# Mutations in a nanobody designed against NADH dehydrogenase subunit 8-A

The target was NADH dehydrogenase [ubiquinone] 1 alpha subcomplex subunit 8-A from Streptophytina.

Target sequence: MASATVDPSGNPIPTSAVLMAASKHLAVKCRSENLAFIKCKKKDPNPEKCLDKGREVTHCVLNLLKSLHQTCPKELDAYAGCLYYYTNEFDLCRKEQEVFEKACSLSE

Starting nanobody, numbered sequentially along the chain: QVQLVESGGGLVQSGDSLRLSCTASGRSLFAGIMGWYRQAPGKRRELVADILLSGRAKYADSVKGRFTISRDNTKDTVYLQMNSLKPEDTAVYYCNAKLIIFNVNYWGKGTQVTVSS

Predicted starting complex, target first:
């Protein structure tokens, strides 16, 4: 129903605070895409040769953030907001983290 | 379309109190951070106070102890209780809402607060 009017797609933007808030979910959900990209880079250091794998990582990240926004939008924004507010000081945002991880489980 | 609508401004005397409110119009927002900024003529817009969804808040030094920010998350509304007003508090006060996941700021059109000596 409600979405931001300045984002025409309504998709989350992967800023530092948002990525840090979702970091555990990203590590779990996008593990294989990340490993494939790293393996490609080790095999061929030419950055143009791994663009396909990089795009797969980006696609996974954006899809995960979209999924988290659909499942727990308030909790994600609250946790990312706290991290933004305190410049990624995780210790200051443990309450928001616990609420977010309860609303959006890591074991998907 | 989302708009922030401020109310509660006006002309008061030094020492008086005012309560500003700001409500999201059009659609519900669950902004991670809401706040109040102010701008006096010829000066830059400055933060007065902002508040997390949890209720934790920060204040500019110039208003600490006199102003209190609060929010009602069920109404997407933020309030600023301004006590012991001084002529230096004269400004247009703007409501702000930050949607962190979209990296977007919404701004109200502002409400004038004028404090006469």
């Amino acid at each position: 129903m409600a979405s931001a009017t300045v984002d025409p797609s309504g998709n989350p933007i992967p800023t530092s605070a948002v990525l840090m808030a979702a970091s555990k979910h990203l590590a779990v959900k996008c593990r294989s895409e990340n490993l494939a990209f790293i393996k490609c880079k080790k095999k061929d250091p030419n950055p143009e040769k791994c663009l396909d794998k990089g795009r797969e990582v980006t696609h996974c990240v954006l899809n995960l953030l979209k999924s988290l926004h659909q499942t727990c939008p308030k909790e994600l924004d609250a946790y990312a907001g706290c991290l933004y507010y305190y410049t990624n000081e995780f210790d200051l945002c443990r309450k928001e983290q616990e609420v977010f991880e309860k609303a959006c489980s890591l074991s998907e | 379309q989302v708009q922030l609508v401020e109310s509660g401004g006006g002309l008061v005397q030094s020492g008086d109190s005012l309560r500003l409110s700001c409500t999201a119009s059009g659609r519900s927002l669950f902004a991670g951070i809401m706040g109040w900024y102010r701008q006096a003529p010829g000066k830059r817009r400055e933060l007065v106070a902002d508040i997390l969804l949890s209720g934790r808040a920060k204040y500019a030094d110039s208003v600490k102890g006199r102003f209190t920010i609060s929010r009602d998350n069920t109404k997407d509304t933020v309030y600023l209780q301004m006590n012991s007003l001084k002529p230096e508090d004269t400004a247009v006060y703007y409501c702000n809402a930050k949607l962190i996941i979209f990296n977007v700021n919404y701004w109200g059109k502002g409400t004038q607060v004028t404090v006469s000596s």

All structures and binding effects were computational predictions; none was measured experimentally.

## Round 1: D50V+S54H+N103S

D50V+S54H+N103S was predicted to impair binding relative to the starting design, which remained the template for further mutations. Asp50 in CDR2 had hydrogen-bonded to target Tyr85, Ser54 had grazed target Glu96, and Asn103 in CDR3 had rested against target Ile13 and Thr15. The variant could not be placed reliably. Valine cannot form side-chain hydrogen bonds, a plausible cost at position 50, although no mutation was tested alone.

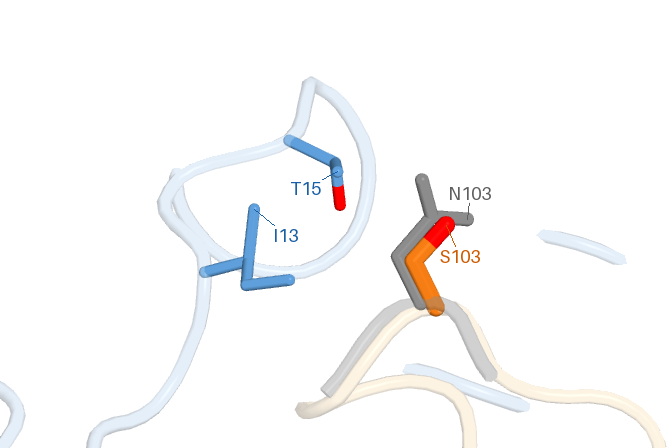
N103S near target Ile13 and Thr15, with the old side chain in gray, the new one in orange and target residues in blue. Here and below, any dashes link polar atoms that lie close in one sampled model; the text goes by what most predictions agree on, which may be fewer bonds.

## Round 2: F30Y+L52S

After F30Y+L52S, predicted affinity was lower, and the template was kept. Phe30 in CDR1 had lain against target Lys74, and Leu52 in CDR2 against target Cys82 and Tyr85. The new binding mode was uncertain, but the small, polar serine may have given up useful hydrophobic packing.

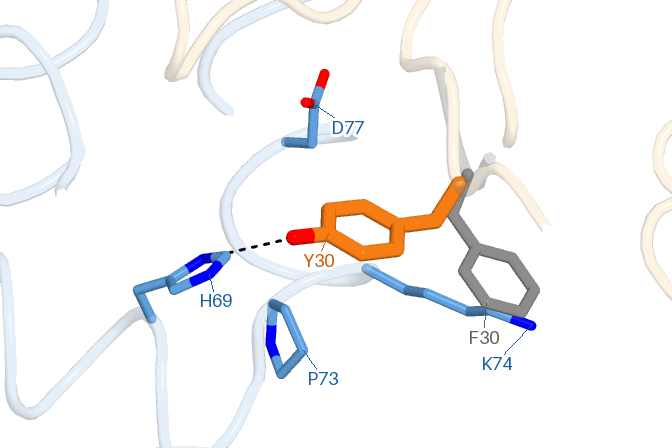
F30Y with target His69, Pro73, Lys74 and Asp77.

## Round 3: S28F+R56Y+F102N

S28F+R56Y+F102N was predicted to give a poorer binder than the template and was dropped. Ser28 in CDR1 had made no stable contact. Arg56 in CDR2 had packed against target Tyr86, hydrogen-bonded to the Leu92 backbone and formed a salt bridge with Glu96. Phe102 in CDR3 had covered target Gly10, Asn11, Pro12 and His69, a surface that asparagine may be too small and polar to cover. No dependable complex was available to check this.

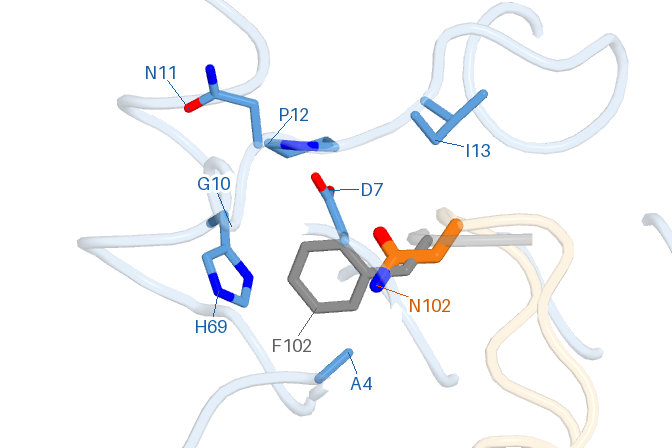
F102N, overlaid on the template's pose, near target Gly10, Asn11, Pro12 and His69.

## Round 4: D50Y+R56G+I101L

Given D50Y+R56G+I101L, binding was expected to be greatly diminished, so the template stood. The mutations replaced the binder's Asp50 and Arg56 and reshaped Ile101 in CDR3. That isoleucine had nestled among target Val18, His69, Leu76 and Asp77, with its backbone hydrogen-bonded to Ile13 and Asp77. The variant's orientation was unresolved; crowding beside target Tyr85 or a poorer fit of leucine could have contributed.

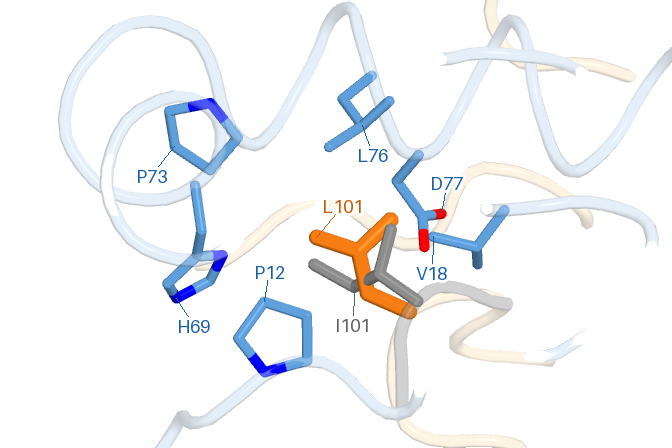
I101L among target Val18, His69, Leu76 and Asp77.

## Round 5: F30Q+G32H+L52V

The predicted effect of F30Q+G32H+L52V was strongly detrimental, and it was discarded. Besides removing the binder's Phe30 ring and shortening Leu52, it placed a ring at Gly32 in CDR1, whose backbone had hydrogen-bonded to target Asp77. No trustworthy arrangement emerged, but so close an approach to the target helix may leave little room for histidine.

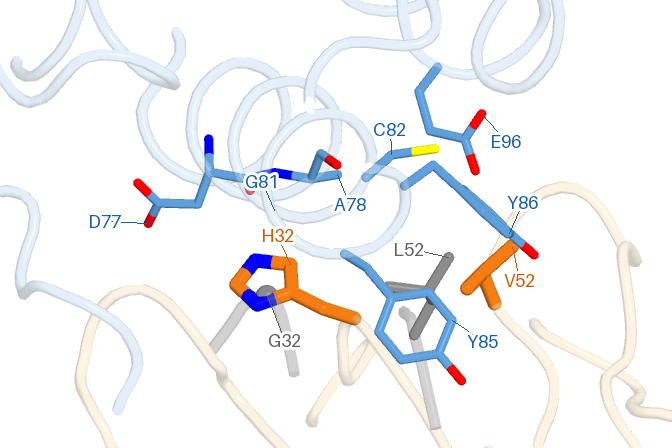
L52V and G32H near target Asp77, Gly81, Cys82 and Tyr85.

## Round 6: G32F+L99V+V104F

G32F+L99V+V104F severely impaired predicted binding, and the template was retained. In CDR3, Leu99 had only skimmed target Asp77, and Val104 target Val6. The new contacts could not be established. Bulk at binder position 32 was again a plausible cause, since it could obstruct the backbone's approach to Asp77.

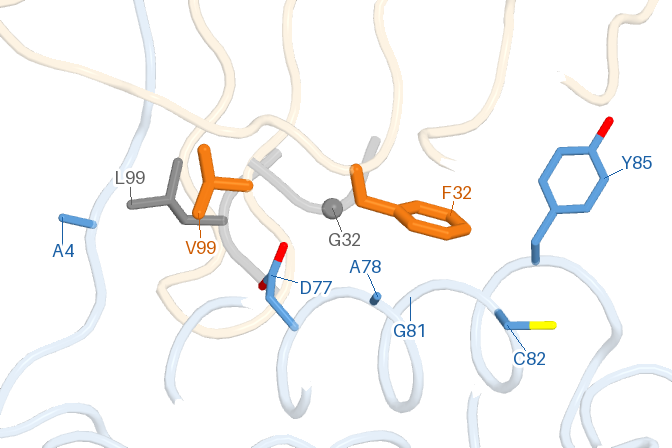
G32F and L99V near target Asp77, Ala78 and Gly81.

## Round 7: R27K+L52K+A57I

The R27K+L52K+A57I variant was predicted to be a greatly impaired binder and was set aside. Arg27 in CDR1 had lacked a lasting contact, and Ala57 in CDR2 had just reached target Tyr85. The binder's Leu52 had been more involved, and lysine there would bring a charge against target Cys82 and Tyr85. That mismatch remained an inference because the variant's placement was unreliable.

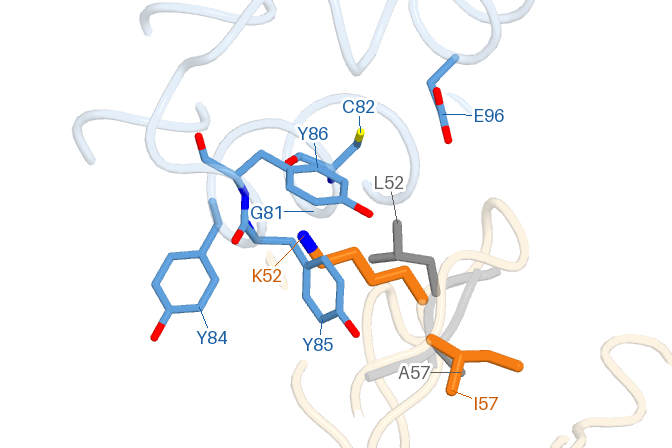
L52K and A57I, overlaid on the template's pose, near target Cys82, Tyr85 and Tyr86.

## Round 8: S28T+L53T+F102Y

After S28T+L53T+F102Y, predicted affinity was higher, and this variant became the template. The binder's Tyr102 kept contact with target Asn11 and His69, reached Pro8 in place of Gly10 and Pro12, and added a hydrogen bond to His69. Thr28 stayed clear of the target, Thr53 in CDR2 only grazed target Ala78 where leucine had packed, and binder Ile101 lost its His69 contact. A ring offering both packing and a hydroxyl was an attractive explanation, but its contribution was not isolated.

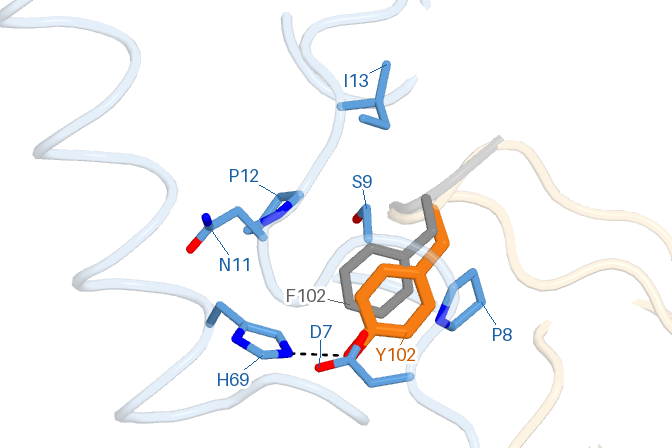
F102Y with target Pro8, Asn11, Pro12 and His69.

## Round 9: I51F+Y102L

I51F+Y102L was predicted to be about on par with the template and was not adopted. Phe51 in CDR2 lost isoleucine's marginal contact with target Tyr85. The binder's Leu102 gave up the hydrogen bond to target His69 but packed against Pro8, Gly10, Asn11 and His69. New packing also joined binder Ser54, Ile100 and Ile101 to target Glu96, Asp77 and Pro12, respectively. The hydrogen bond thus appeared dispensable when a sizeable hydrophobic side chain filled the site.

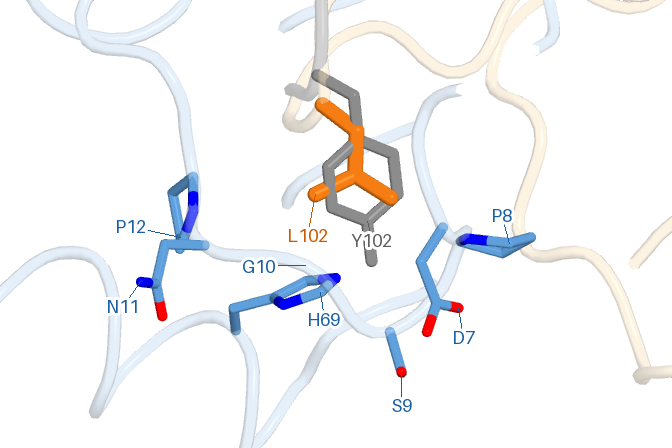
Y102L with target Pro8, Gly10, Asn11 and His69.

## Round 10: G32Y+R56L+K58F

Given G32Y+R56L+K58F, binding was expected to be sharply diminished, leaving the template unchanged. Lys58 in CDR2 had hydrogen-bonded to target Tyr85 and packed along Tyr85 and Tyr86. Phenylalanine removed its amino group, leucine removed the charge at binder position 56, and another ring occupied position 32. Without a credible complex, these possible costs could not be separated.

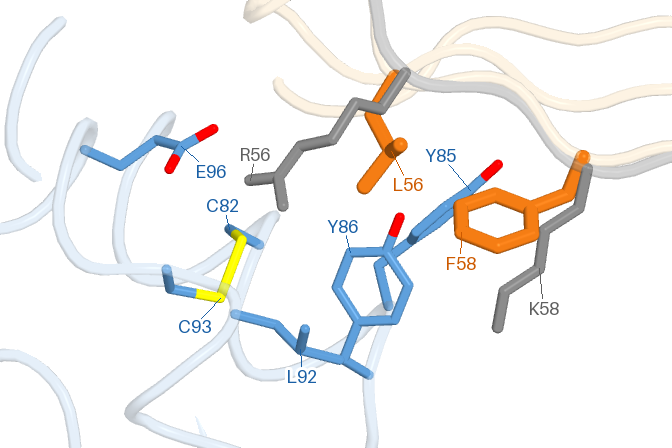
R56L and K58F, overlaid on the template's pose, near target Tyr85, Tyr86, Leu92 and Glu96.

## Round 11: T53L+L99K+V104T

The predicted effect of T53L+L99K+V104T was roughly neutral, and the template was kept. The binder's Lys99 turned a glancing contact with target Asp77 into packing and a salt bridge. Leu53 regained target Ala78, and Thr104 met target Ala4 where valine had made no steady contact. Binder Ile101 gained contacts with target His69 and Pro73, including a hydrogen bond to His69, but lost its backbone bond to Ile13. The bond from binder Ser54 to target Glu96 and the packing of Tyr102 against target Pro8 also disappeared, so gains and losses may have cancelled.

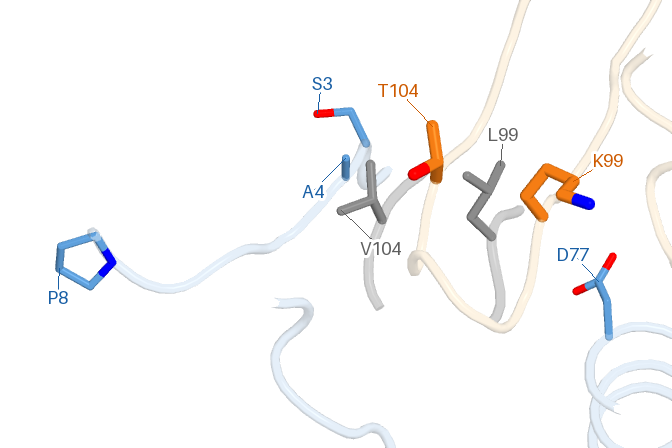
V104T and L99K near target Ala4 and Asp77.

## Round 12: F30S+G32A

F30S+G32A was predicted to improve binding and was carried forward as the template. The binder's Ala32 preserved the backbone hydrogen bond to target Asp77 and added packing against it, suggesting that a methyl group fitted where rings had not. Ser30 only brushed Asp77, whereas phenylalanine had leaned on target Lys74. Neither that loss nor the loss of binder Ser54's hydrogen bond to target Glu96 prevented the predicted gain.

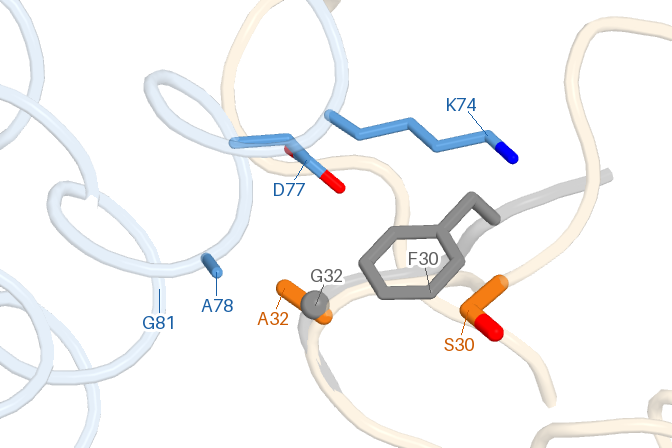
G32A and F30S near target Lys74, Asp77, Ala78 and Gly81.

## Round 13: R56G+L99K+N105Q

The R56G+L99K+N105Q variant was predicted to be an improved binder and became the template. Its Lys99 again packed against target Asp77 and formed a salt bridge, while Gln105 in CDR3, like asparagine, made no steady contact. Gly56 surrendered arginine's interactions with target Leu92 and Glu96 and only skimmed Tyr85 and Tyr86, but binder Ser54 recovered its hydrogen bond to Glu96. Arg56 was therefore dispensable here, hinting that the other mutations drove the loss in round 4. The benefit of Lys99, if any, appeared to depend on context, given round 11.

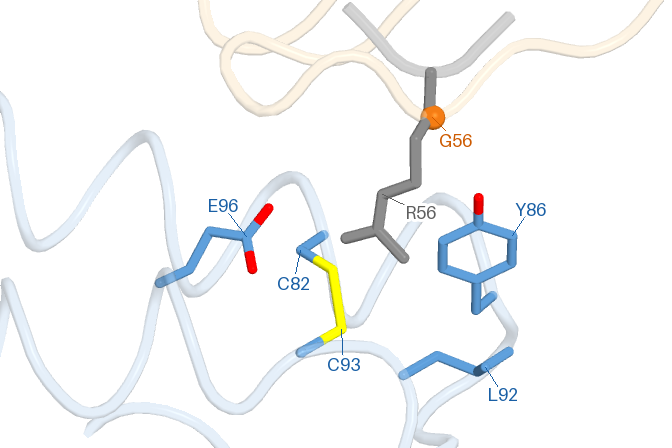
R56G near target Tyr86, Leu92 and Glu96.

## Round 14: K58I+K99A

After K58I+K99A, predicted affinity was much lower, and the template stood. The binder's Ile58 still packed against target Tyr85 but lost lysine's hydrogen bonds to it and the contact with Tyr86. Ala99 scarcely reached target Asp77 and could not form the salt bridge. Binder Asp50 also lost its backbone bond to Tyr85, and Leu52 its packing against Tyr86, although Thr53 gained target Ala78. Weakening the polar contacts at both Tyr85 and Asp77 plausibly explained the decline.

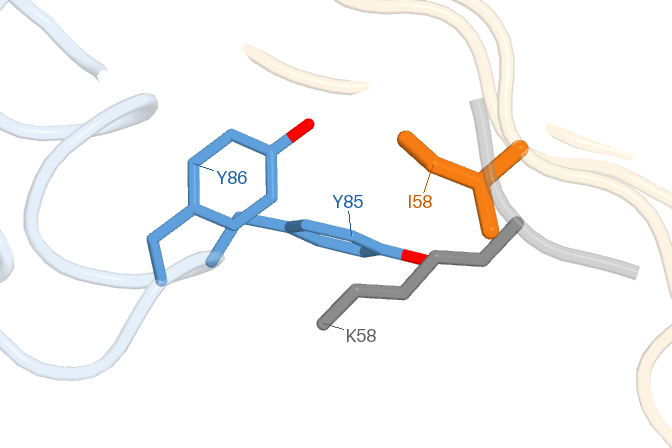
K58I beside target Tyr85 and Tyr86.

## Round 15: A32G+S54G+V104T

A32G+S54G+V104T was predicted to give a far poorer binder than the template and was dropped. The binder's Gly32 kept its backbone bond to target Asp77 but lost the methyl packing. Gly54 could not retain serine's hydrogen bond to target Glu96, and Thr104 lost valine's packing against target Val6. Binder Thr53 gained contact with target Ala78, but the unchanged Lys99 lost its salt bridge, suggesting that these small changes disturbed the wider fit around Asp77.

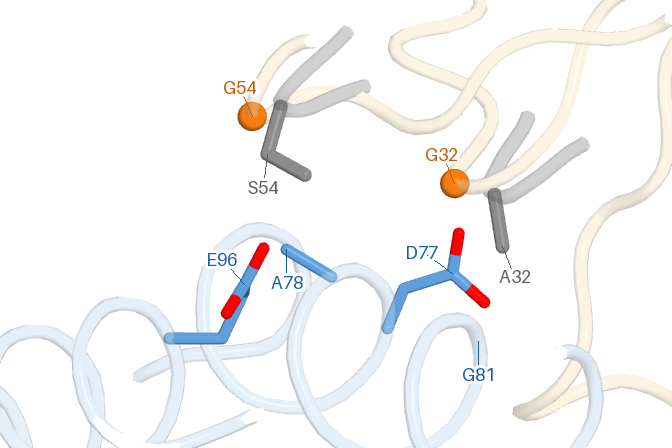
A32G and S54G near target Asp77 and Glu96.

## Round 16: S30Y+I100D+Y106L

Given S30Y+I100D+Y106L, binding was expected to be heavily diminished, and the template was retained. In the template, Ser30 lay against target Lys74 and Tyr106 in CDR3 against target Ala4. Ile100, also in CDR3, packed against target Ala80, Gly81 and Tyr84 while its backbone bonded to Asp77. The variant had no well-defined binding mode, but aspartate would put a negative charge on a nonpolar patch beside the acidic Asp77, a likely penalty.

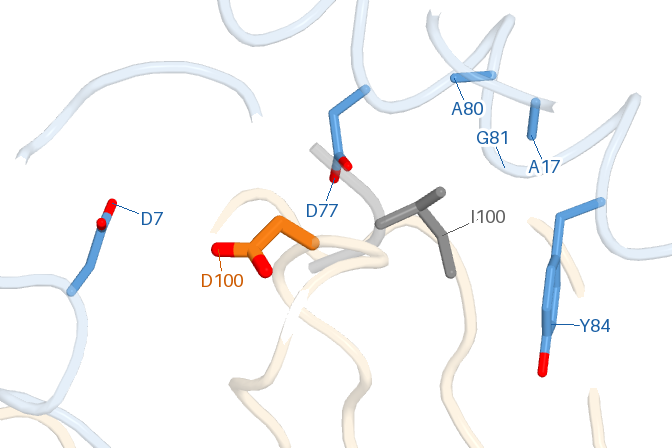
I100D, overlaid on the template's pose, near target Asp77, Ala80, Gly81 and Tyr84.

## The resulting design

The best design was the round 13 template, carrying S28T+F30S+G32A+L53T+R56G+L99K+F102Y+N105Q. It was predicted to bind far better than the starting nanobody, with moderate confidence in the modelled interface.

Final sequence: QVQLVESGGGLVQSGDSLRLSCTASGRTLSAAIMGWYRQAPGKRRELVADILTSGGAKYADSVKGRFTISRDNTKDTVYLQMNSLKPEDTAVYYCNAKKIIYNVQYWGKGTQVTVSS

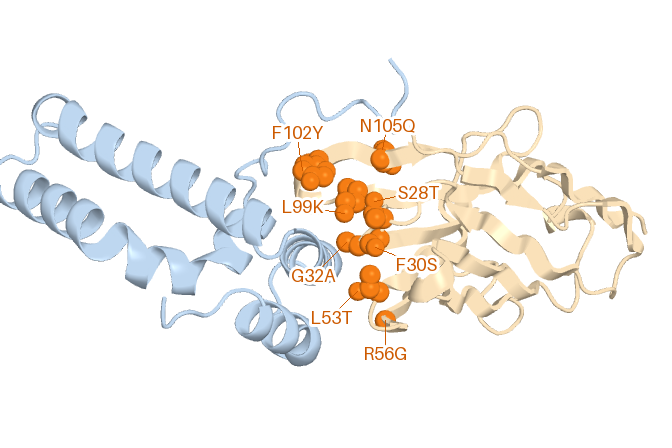
The whole final complex, with the target in pale blue, the binder in pale orange and side chains that differ from the start as orange spheres.

## What the predictions favored

Because mutations were always combined, preferences at single positions were inferences. At target Asp77, the predictions favored backbone hydrogen bonds from binder positions 32, 100 and 101, with a small alanine at 32 and a positively charged lysine at 99. The nonpolar Ile100 covered target Ala80, Gly81 and Tyr84, while Ile101 met Leu76 and paired with the Ile13 backbone.

Around target Tyr84, Tyr85 and Tyr86, they favored hydrophobic packing from binder Ile33 and Leu52, with Asp50 and Lys58 hydrogen-bonding to Tyr85. Ser54 could supply a hydroxyl to target Glu96 without an arginine at 56. Near target Asn11 and His69, binder position 102 accepted tyrosine or leucine, and Val104 and Tyr106 added packing against target Val6 and Ala4.

The changes to avoid, each seen only in variants predicted to bind worse, were rings at binder position 32, replacement of Asp50, Leu52 or Lys58, an acid at 100 and the small, polar asparagine at 102.